# A nanobody interface with Burkholderiales CyaY

The nanobody covered a surface of the iron-sulfur cluster assembly protein CyaY made up of the N-terminal helix, a neighbouring hairpin, a second helix and the C-terminal tail. Every structure and binding effect described here was computed rather than measured.

Target sequence: MTDLEFLNLAELLLRHVEASCDRFNDETDADIDAQRAGGMVTLSFANGSQIVLNQQKPLHEMWLAAKSGGYHFKWQEGAWTDTKGQGEMLQILSREASAQSGLSLAF

Starting nanobody: QVQLVETGGGLVQPGGSLRLSCTASGFTSSIKFMTWYRQAPGKQRELVAVIYVLTGLANYTDSVRGRFTISRDNTKNMVYLQMNSLKPEDTAVYYCNVSNADSWGQGTQVTVSS

Computed backbone of the complex, before any changes:
Amino acid sequence: MTDLEFLNLAELLLRHVEASCDRFNDETDADIDAQRAGGMVTLSFANGSQIVLNQQKPLHEMWLAAKSGGYHFKWQEGAWTDTKGQGEMLQILSREASAQSGLSLAF
Amino acid sequence: QVQLVETGGGLVQPGGSLRLSCTASGFTSSIKFMTWYRQAPGKQRELVAVIYVLTGLANYTDSVRGRFTISRDNTKNMVYLQMNSLKPEDTAVYYCNVSNADSWGQGTQVTVSS
């Protein structure tokens, strides 16, 4: 995987996360504040907790920090897959965002 | 388990067009994104396009940008690849995949030759 391929996939993921939060805010009471800074998105929930997603270009990884802990993902076999085998990135994000919002959110 | 069936491949001349289809079946309710890959003989499988289900956002590898379009039917768990301005370099077996798939389908052969 080249740096350009990684950055294109990472940017698409971050845009998807931001757009998903806008949709949740329109359709539910989630009230998620999504703030973008370059290769990083910070989700702030009504209870004051956060989820941070950021790209790690030297590793070609996407990183996710949630209340439950940190996760690292590589693009493998058509998915952002957790490096410790815990699942696909959007599944994990959906689980953690649901826990931190108290709602059922599916990214 | 999700099962994937690719169709729509064939033999076409350079400059021609094809539309590939992929049907996902089985446990499809948690699919979050769909992709197209291709594999030429003796090469590794490479990403062609990706589309996210919830937002409809899509991206492409540089070699197909502007020529190929990924789309999906939200009601049918189908994903399509419209391939225009085909080149001999596009000759490959094309595979779809989905975010929760455990395995690849059989793929569909695309051959671009005069």

Residues are numbered sequentially along each chain, not by an antibody scheme. In the starting model, the binder's CDR2 residues Y52, L54, T55, L57 and N59 lay along the target's N-terminal helix. K32 and F33 of CDR1 met the target around E88 to S94, while framework residues Y37, L47 and W104 reached the hairpin around W75 to G78. Each mutant was compared with its parent, the best design at that point.

## The three CDR loops

The sequence containing L54Q was predicted to bind the target far more loosely. The binder's L54 had packed against target S20, R23, F24 and F107, with its backbone hydrogen-bonded to R23. Glutamine kept that bond and the F107 contact and added a hydrogen bond to the A106 backbone, but lost the rest of the packing. A polar amide was probably a poor substitute for leucine beside these aromatic rings.

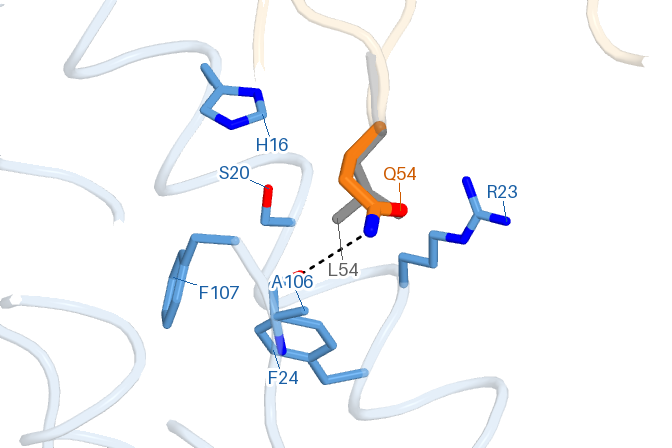
L54Q near target S20, R23, F24 and F107, with the old side chain gray, the new one orange and target residues blue. In every panel, a dashed line is a polar contact in that particular model; the description keeps to bonds found in a majority of the models.

A101D rendered the binder less potent in the predictions. Neither residue made a steady target contact at this CDR3 position. Elsewhere, the binder's Y37 exchanged its hydrogen bond to target W75 for one to the E77 backbone, while L47 lost target L9 and Y52 lost target L13. The effect therefore appeared to be indirect.

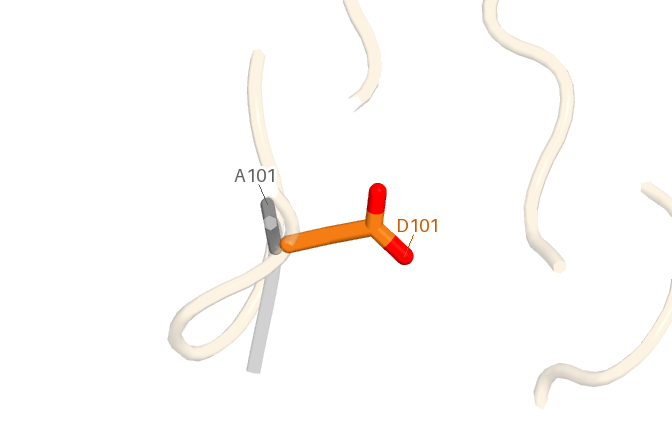
A101D, with no target residue close enough to be drawn.

Relative to the parent, K32R+T55N made the nanobody a far poorer predicted binder. In the parent, K32 had packed on target L90 and Q91 and hydrogen-bonded to S94, while T55 had hydrogen-bonded to target H16 and packed on H16 and A19. The mutant could not be placed reliably on the target, and this result alone did not show which mutation was responsible.

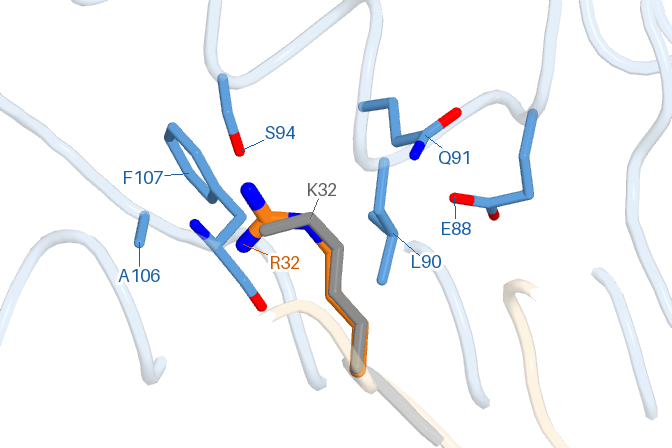
K32R, with the mutant laid onto the parent's pose near target E88, L90, Q91 and S94.

The sequence containing L57E was predicted to bind much more loosely. The binder's L57 had rested against target R15 and H16, and no dependable binding arrangement emerged with glutamate. Although an acid might seem a natural partner for R15, the result suggested that nonpolar packing against these side chains mattered more.

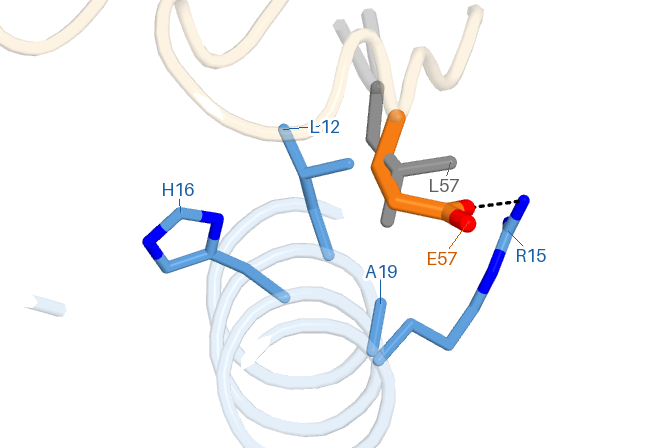
L57E beside target L12, R15, H16 and A19.

K32R on its own rendered the binder more potent in the predictions and became the new parent. Arginine retained the packing on target L90 and Q91 but not the hydrogen bond to S94. Its broader, flat end group may have suited this surface, although no new contact accounted for the gain. The result also pointed to T55N as the likely liability in the earlier double mutant.

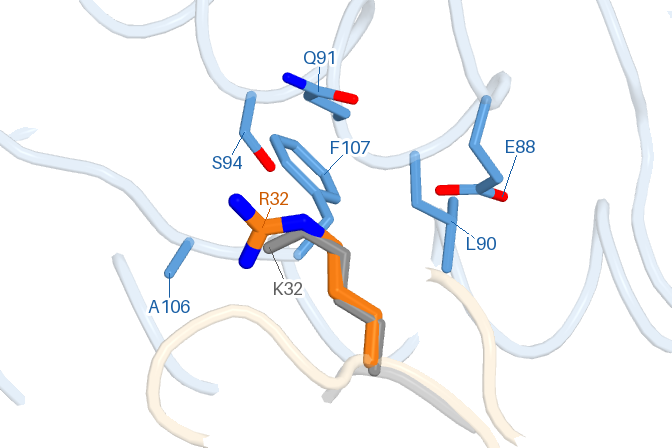
K32R near target E88, L90, Q91 and S94.

## The helix-facing side of CDR2, and CDR3

Relative to the new parent, T55L made the nanobody a much poorer predicted binder. The binder's T55 had sat against target H16, A19 and S20, hydrogen-bonded to H16, whereas the mutant had no reliable placement. Leucine removed the hydroxyl and added bulk, either of which could have disturbed the fit against the helix.

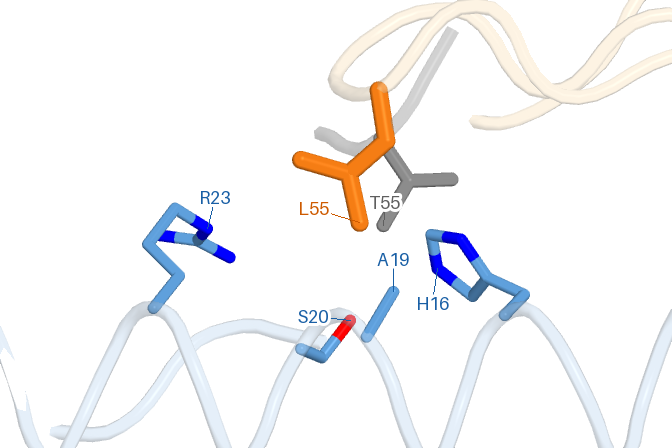
T55L beside target H16, A19, S20 and R23.

The sequence containing A58T+N100G was predicted to bind with essentially unchanged tightness, and the parent was kept. Binder position 58 only grazed target L12 with either residue. N100 had no steady contact, and glycine merely brushed target E77, G78 and A79. The binder's R32 formed a hydrogen bond to S94, without an evident net benefit.

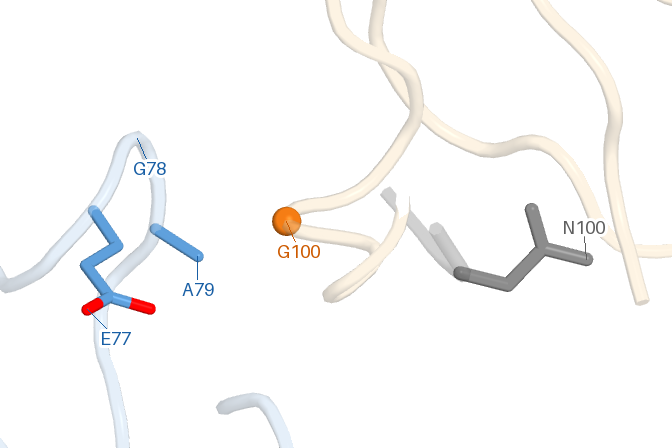
N100G near target E77, G78 and A79, with the parent laid onto the mutant's pose.

A58T+A101D rendered the binder far less potent in the predictions. Binder T58 again only skimmed target L12, and D101 had no steady partner. The binder's R32 even gained a salt bridge to target E88, so the contacts did not explain the decline. A101D was a plausible contributor, given its earlier result alone.

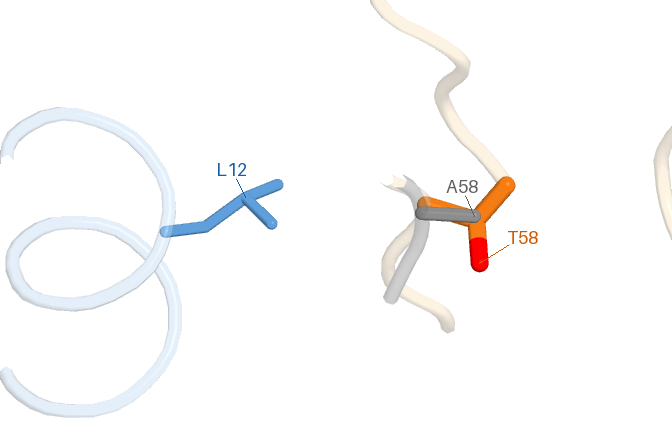
A58T beside target L12.

Compared with the parent, T55W made the nanobody a far weaker predicted binder. No trustworthy complex was obtained. Tryptophan was probably too large for the space that the binder's threonine had occupied against target H16, A19 and S20, and it could not be expected to reproduce the hydroxyl's bond to H16.

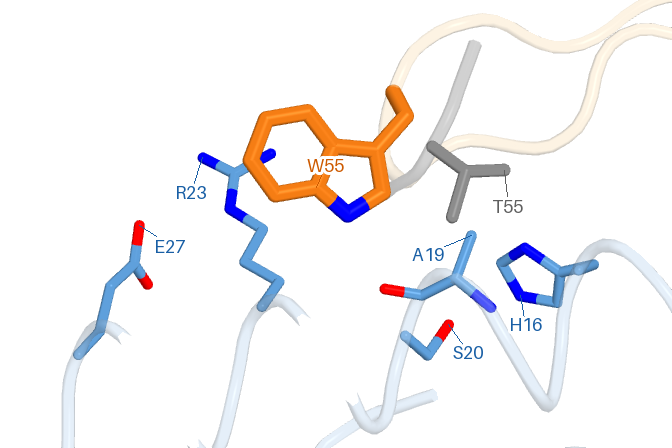
T55W, with the mutant laid onto the parent's pose near target H16, A19, S20 and R23.

## The hairpin side and the length of CDR2

The sequence containing N59T was predicted to bind more tightly and became the parent, now carrying K32R+N59T. The binder's N59 had hydrogen-bonded to the backbone of target N8 and packed on L12. Threonine gave up the bond but kept the packing, and the binder's V50 gained contact with target W75. A shorter, partly nonpolar side chain may have let this face settle more closely onto the hydrophobic patch.

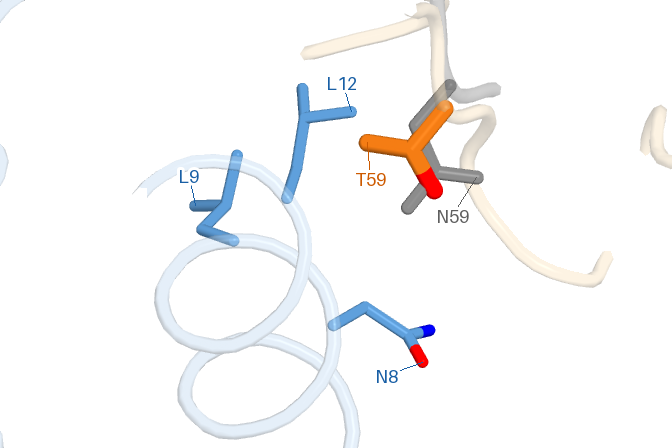
N59T beside target N8, L9 and L12.

T35R rendered the binder neither more nor less potent in the predictions and was not retained. The binder's T35 had been only marginally in touch with target G78, whereas arginine packed on it and hydrogen-bonded to the E77 backbone. Binder Y37 shifted its hydrogen bonding from W75 and G78 to E77, while L47 gained G78 and F33 lost it. These gains and losses at the hairpin apparently cancelled.

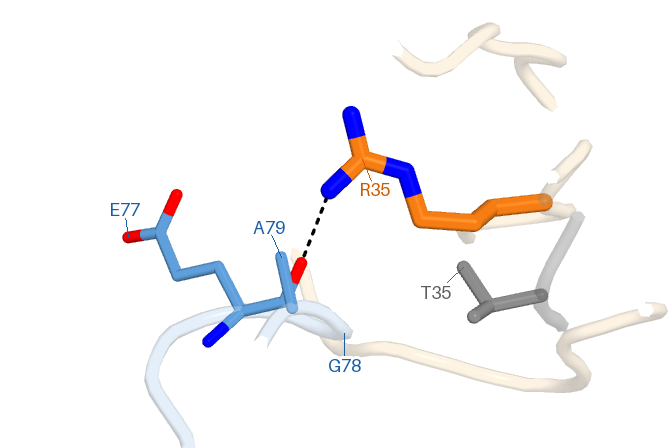
T35R beside target E77, G78 and A79.

Relative to the parent, L54V made the nanobody a poorer predicted binder. Valine packed only on target R23, losing S20, F24, F107 and the backbone hydrogen bond. Together with L54Q, this suggested that the site required leucine's reach as well as its hydrophobicity.

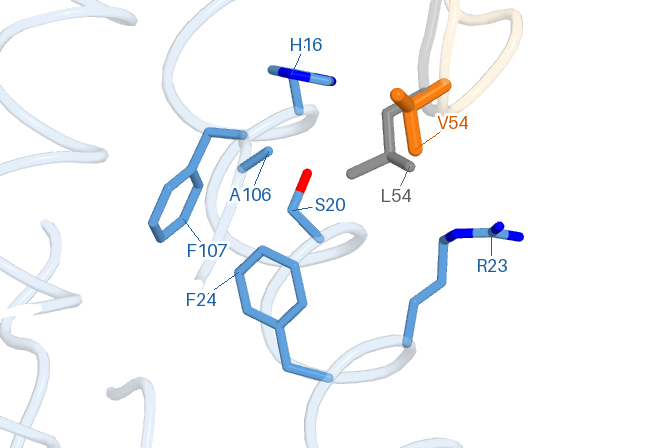
L54V near target S20, R23, F24 and F107.

The sequence containing T55F was predicted to bind far more loosely. Phenylalanine packed on target H16, A19 and S20 and extended to R23, but lacked the hydrogen bond to H16. The adjacent binder L54 lost its packing on S20 and F24 and its backbone bond to R23. The ring thus seemed to make its own contacts by displacing its neighbour.

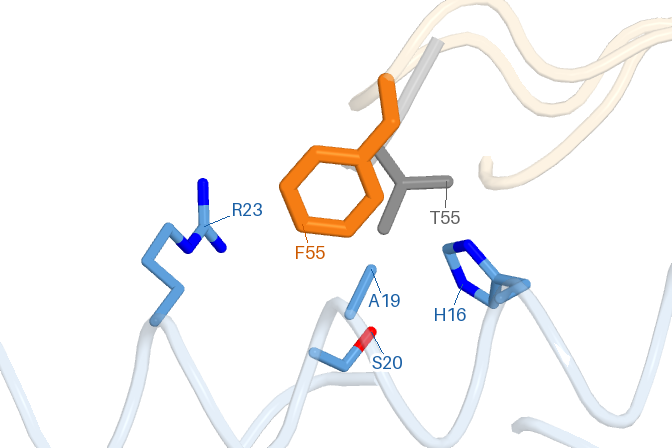
T55F against target H16, A19, S20 and R23.

## The flank of CDR2, and the CDR3 loop

A58Y left the binder's predicted potency about the same, and the parent was kept. Like alanine, tyrosine made only glancing contact with target L12. Binder T59 gained a hydrogen bond to target N8, while F33 lost G78 and V50 lost W75. Position 58 probably pointed away from the interface, leaving room for a ring but little for it to bind.

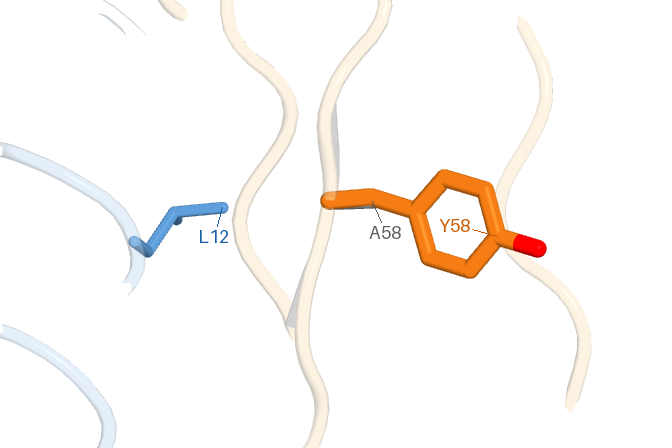
A58Y beside target L12.

Relative to the parent, L57T made the nanobody a poorer predicted binder. Threonine packed on target L12 and R15 but lost leucine's contact with H16. The binder's L54 also picked up target A106 while losing S20, F24 and its bond to R23. A smaller residue at position 57 apparently changed how the whole loop sat on the helix.

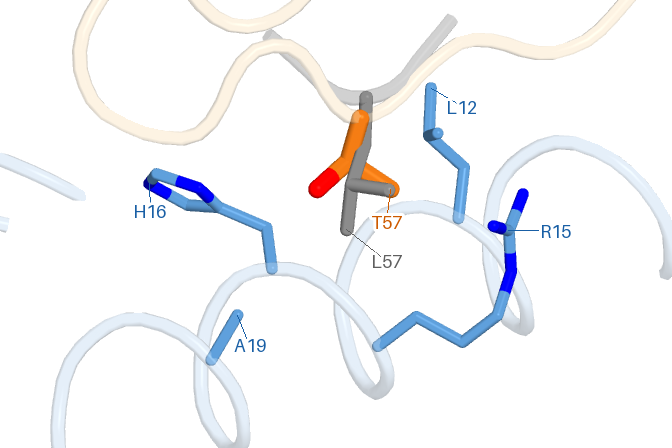
L57T beside target L12, R15, H16 and A19.

The sequence containing L57R was predicted to bind far more loosely. The leucine's packing on target R15 and H16 gave way to a model with no dependable placement. Repulsion from R15 may have contributed, but glutamate had also fared badly, so the loss of a well-fitting nonpolar side chain was the more general explanation.

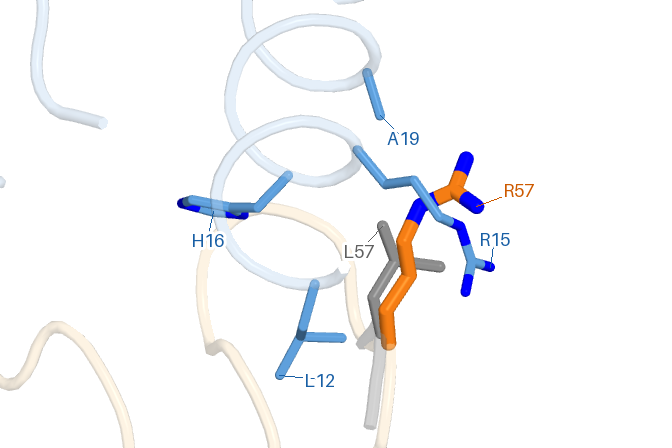
L57R, with the mutant laid onto the parent's pose near target L12, R15, H16 and A19.

S99N+A101D rendered the binder more potent in the predictions, and both mutations were retained. Neither CDR3 position contacted the target steadily, before or after. Binder R32 gained a salt bridge to target E88, Y37 moved from W75 and G78 to pack on E77 and bond to its backbone, and F33 lost G78. Similar changes had appeared in mutants that did not improve, so they were not a sufficient explanation. The pair may have altered the shape of CDR3, but S99N was never tested alone and neither mutation could be credited separately.

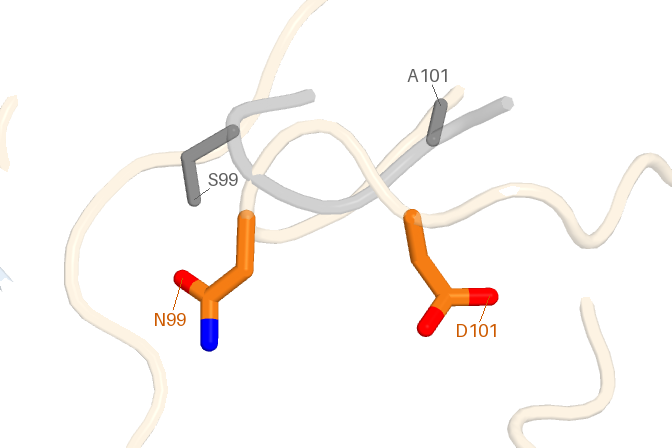
S99N+A101D, with no target residue close enough to be drawn.

## The resulting interface

The best design carried K32R+N59T+S99N+A101D. It was predicted to bind far better than the starting nanobody, with a confidently modelled interface.

Final nanobody: QVQLVETGGGLVQPGGSLRLSCTASGFTSSIRFMTWYRQAPGKQRELVAVIYVLTGLATYTDSVRGRFTISRDNTKNMVYLQMNSLKPEDTAVYYCNVNNDDSWGQGTQVTVSS

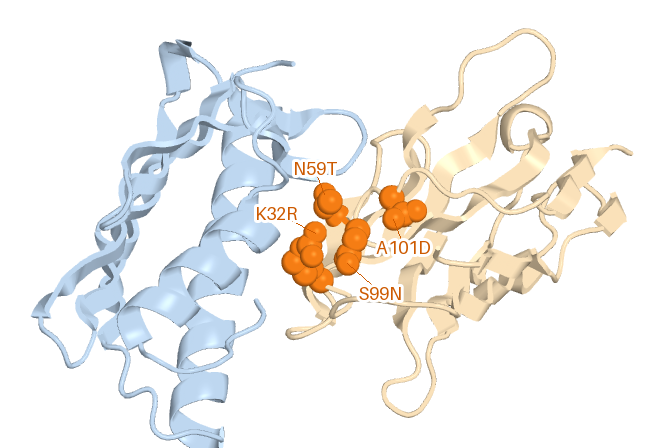
The final complex, with the target pale blue, the binder pale orange and the side chains that differ from the start shown as orange spheres.

The predictions favored a close-fitting, largely nonpolar CDR2 along the target's N-terminal helix. This meant leucine at binder position 54 against S20, R23 and F24, a small hydroxyl-bearing threonine at 55 bonded to H16, and leucine at 57 across L12, R15 and H16. Threonine was preferred to asparagine at 59, beside target L9 and L12. Arginine was preferred to lysine at 32, where it packed on L90 and Q91 and could pair with E88. Binder Y52 on the helix and F33, Y37, L47 and V50 at the hairpin completed the main interface, although they were never varied.

The predictions disfavored polar or shorter residues at 54 and 57, either charge at 57, and larger residues at 55. Positions 35 and 58 could accept larger side chains without benefit, and D101 was favorable only alongside N99 in the K32R+N59T background. Additional hydrogen bonds or salt bridges did not reliably improve predicted binding, whereas every mutant that weakened the packing of L54 fared worse.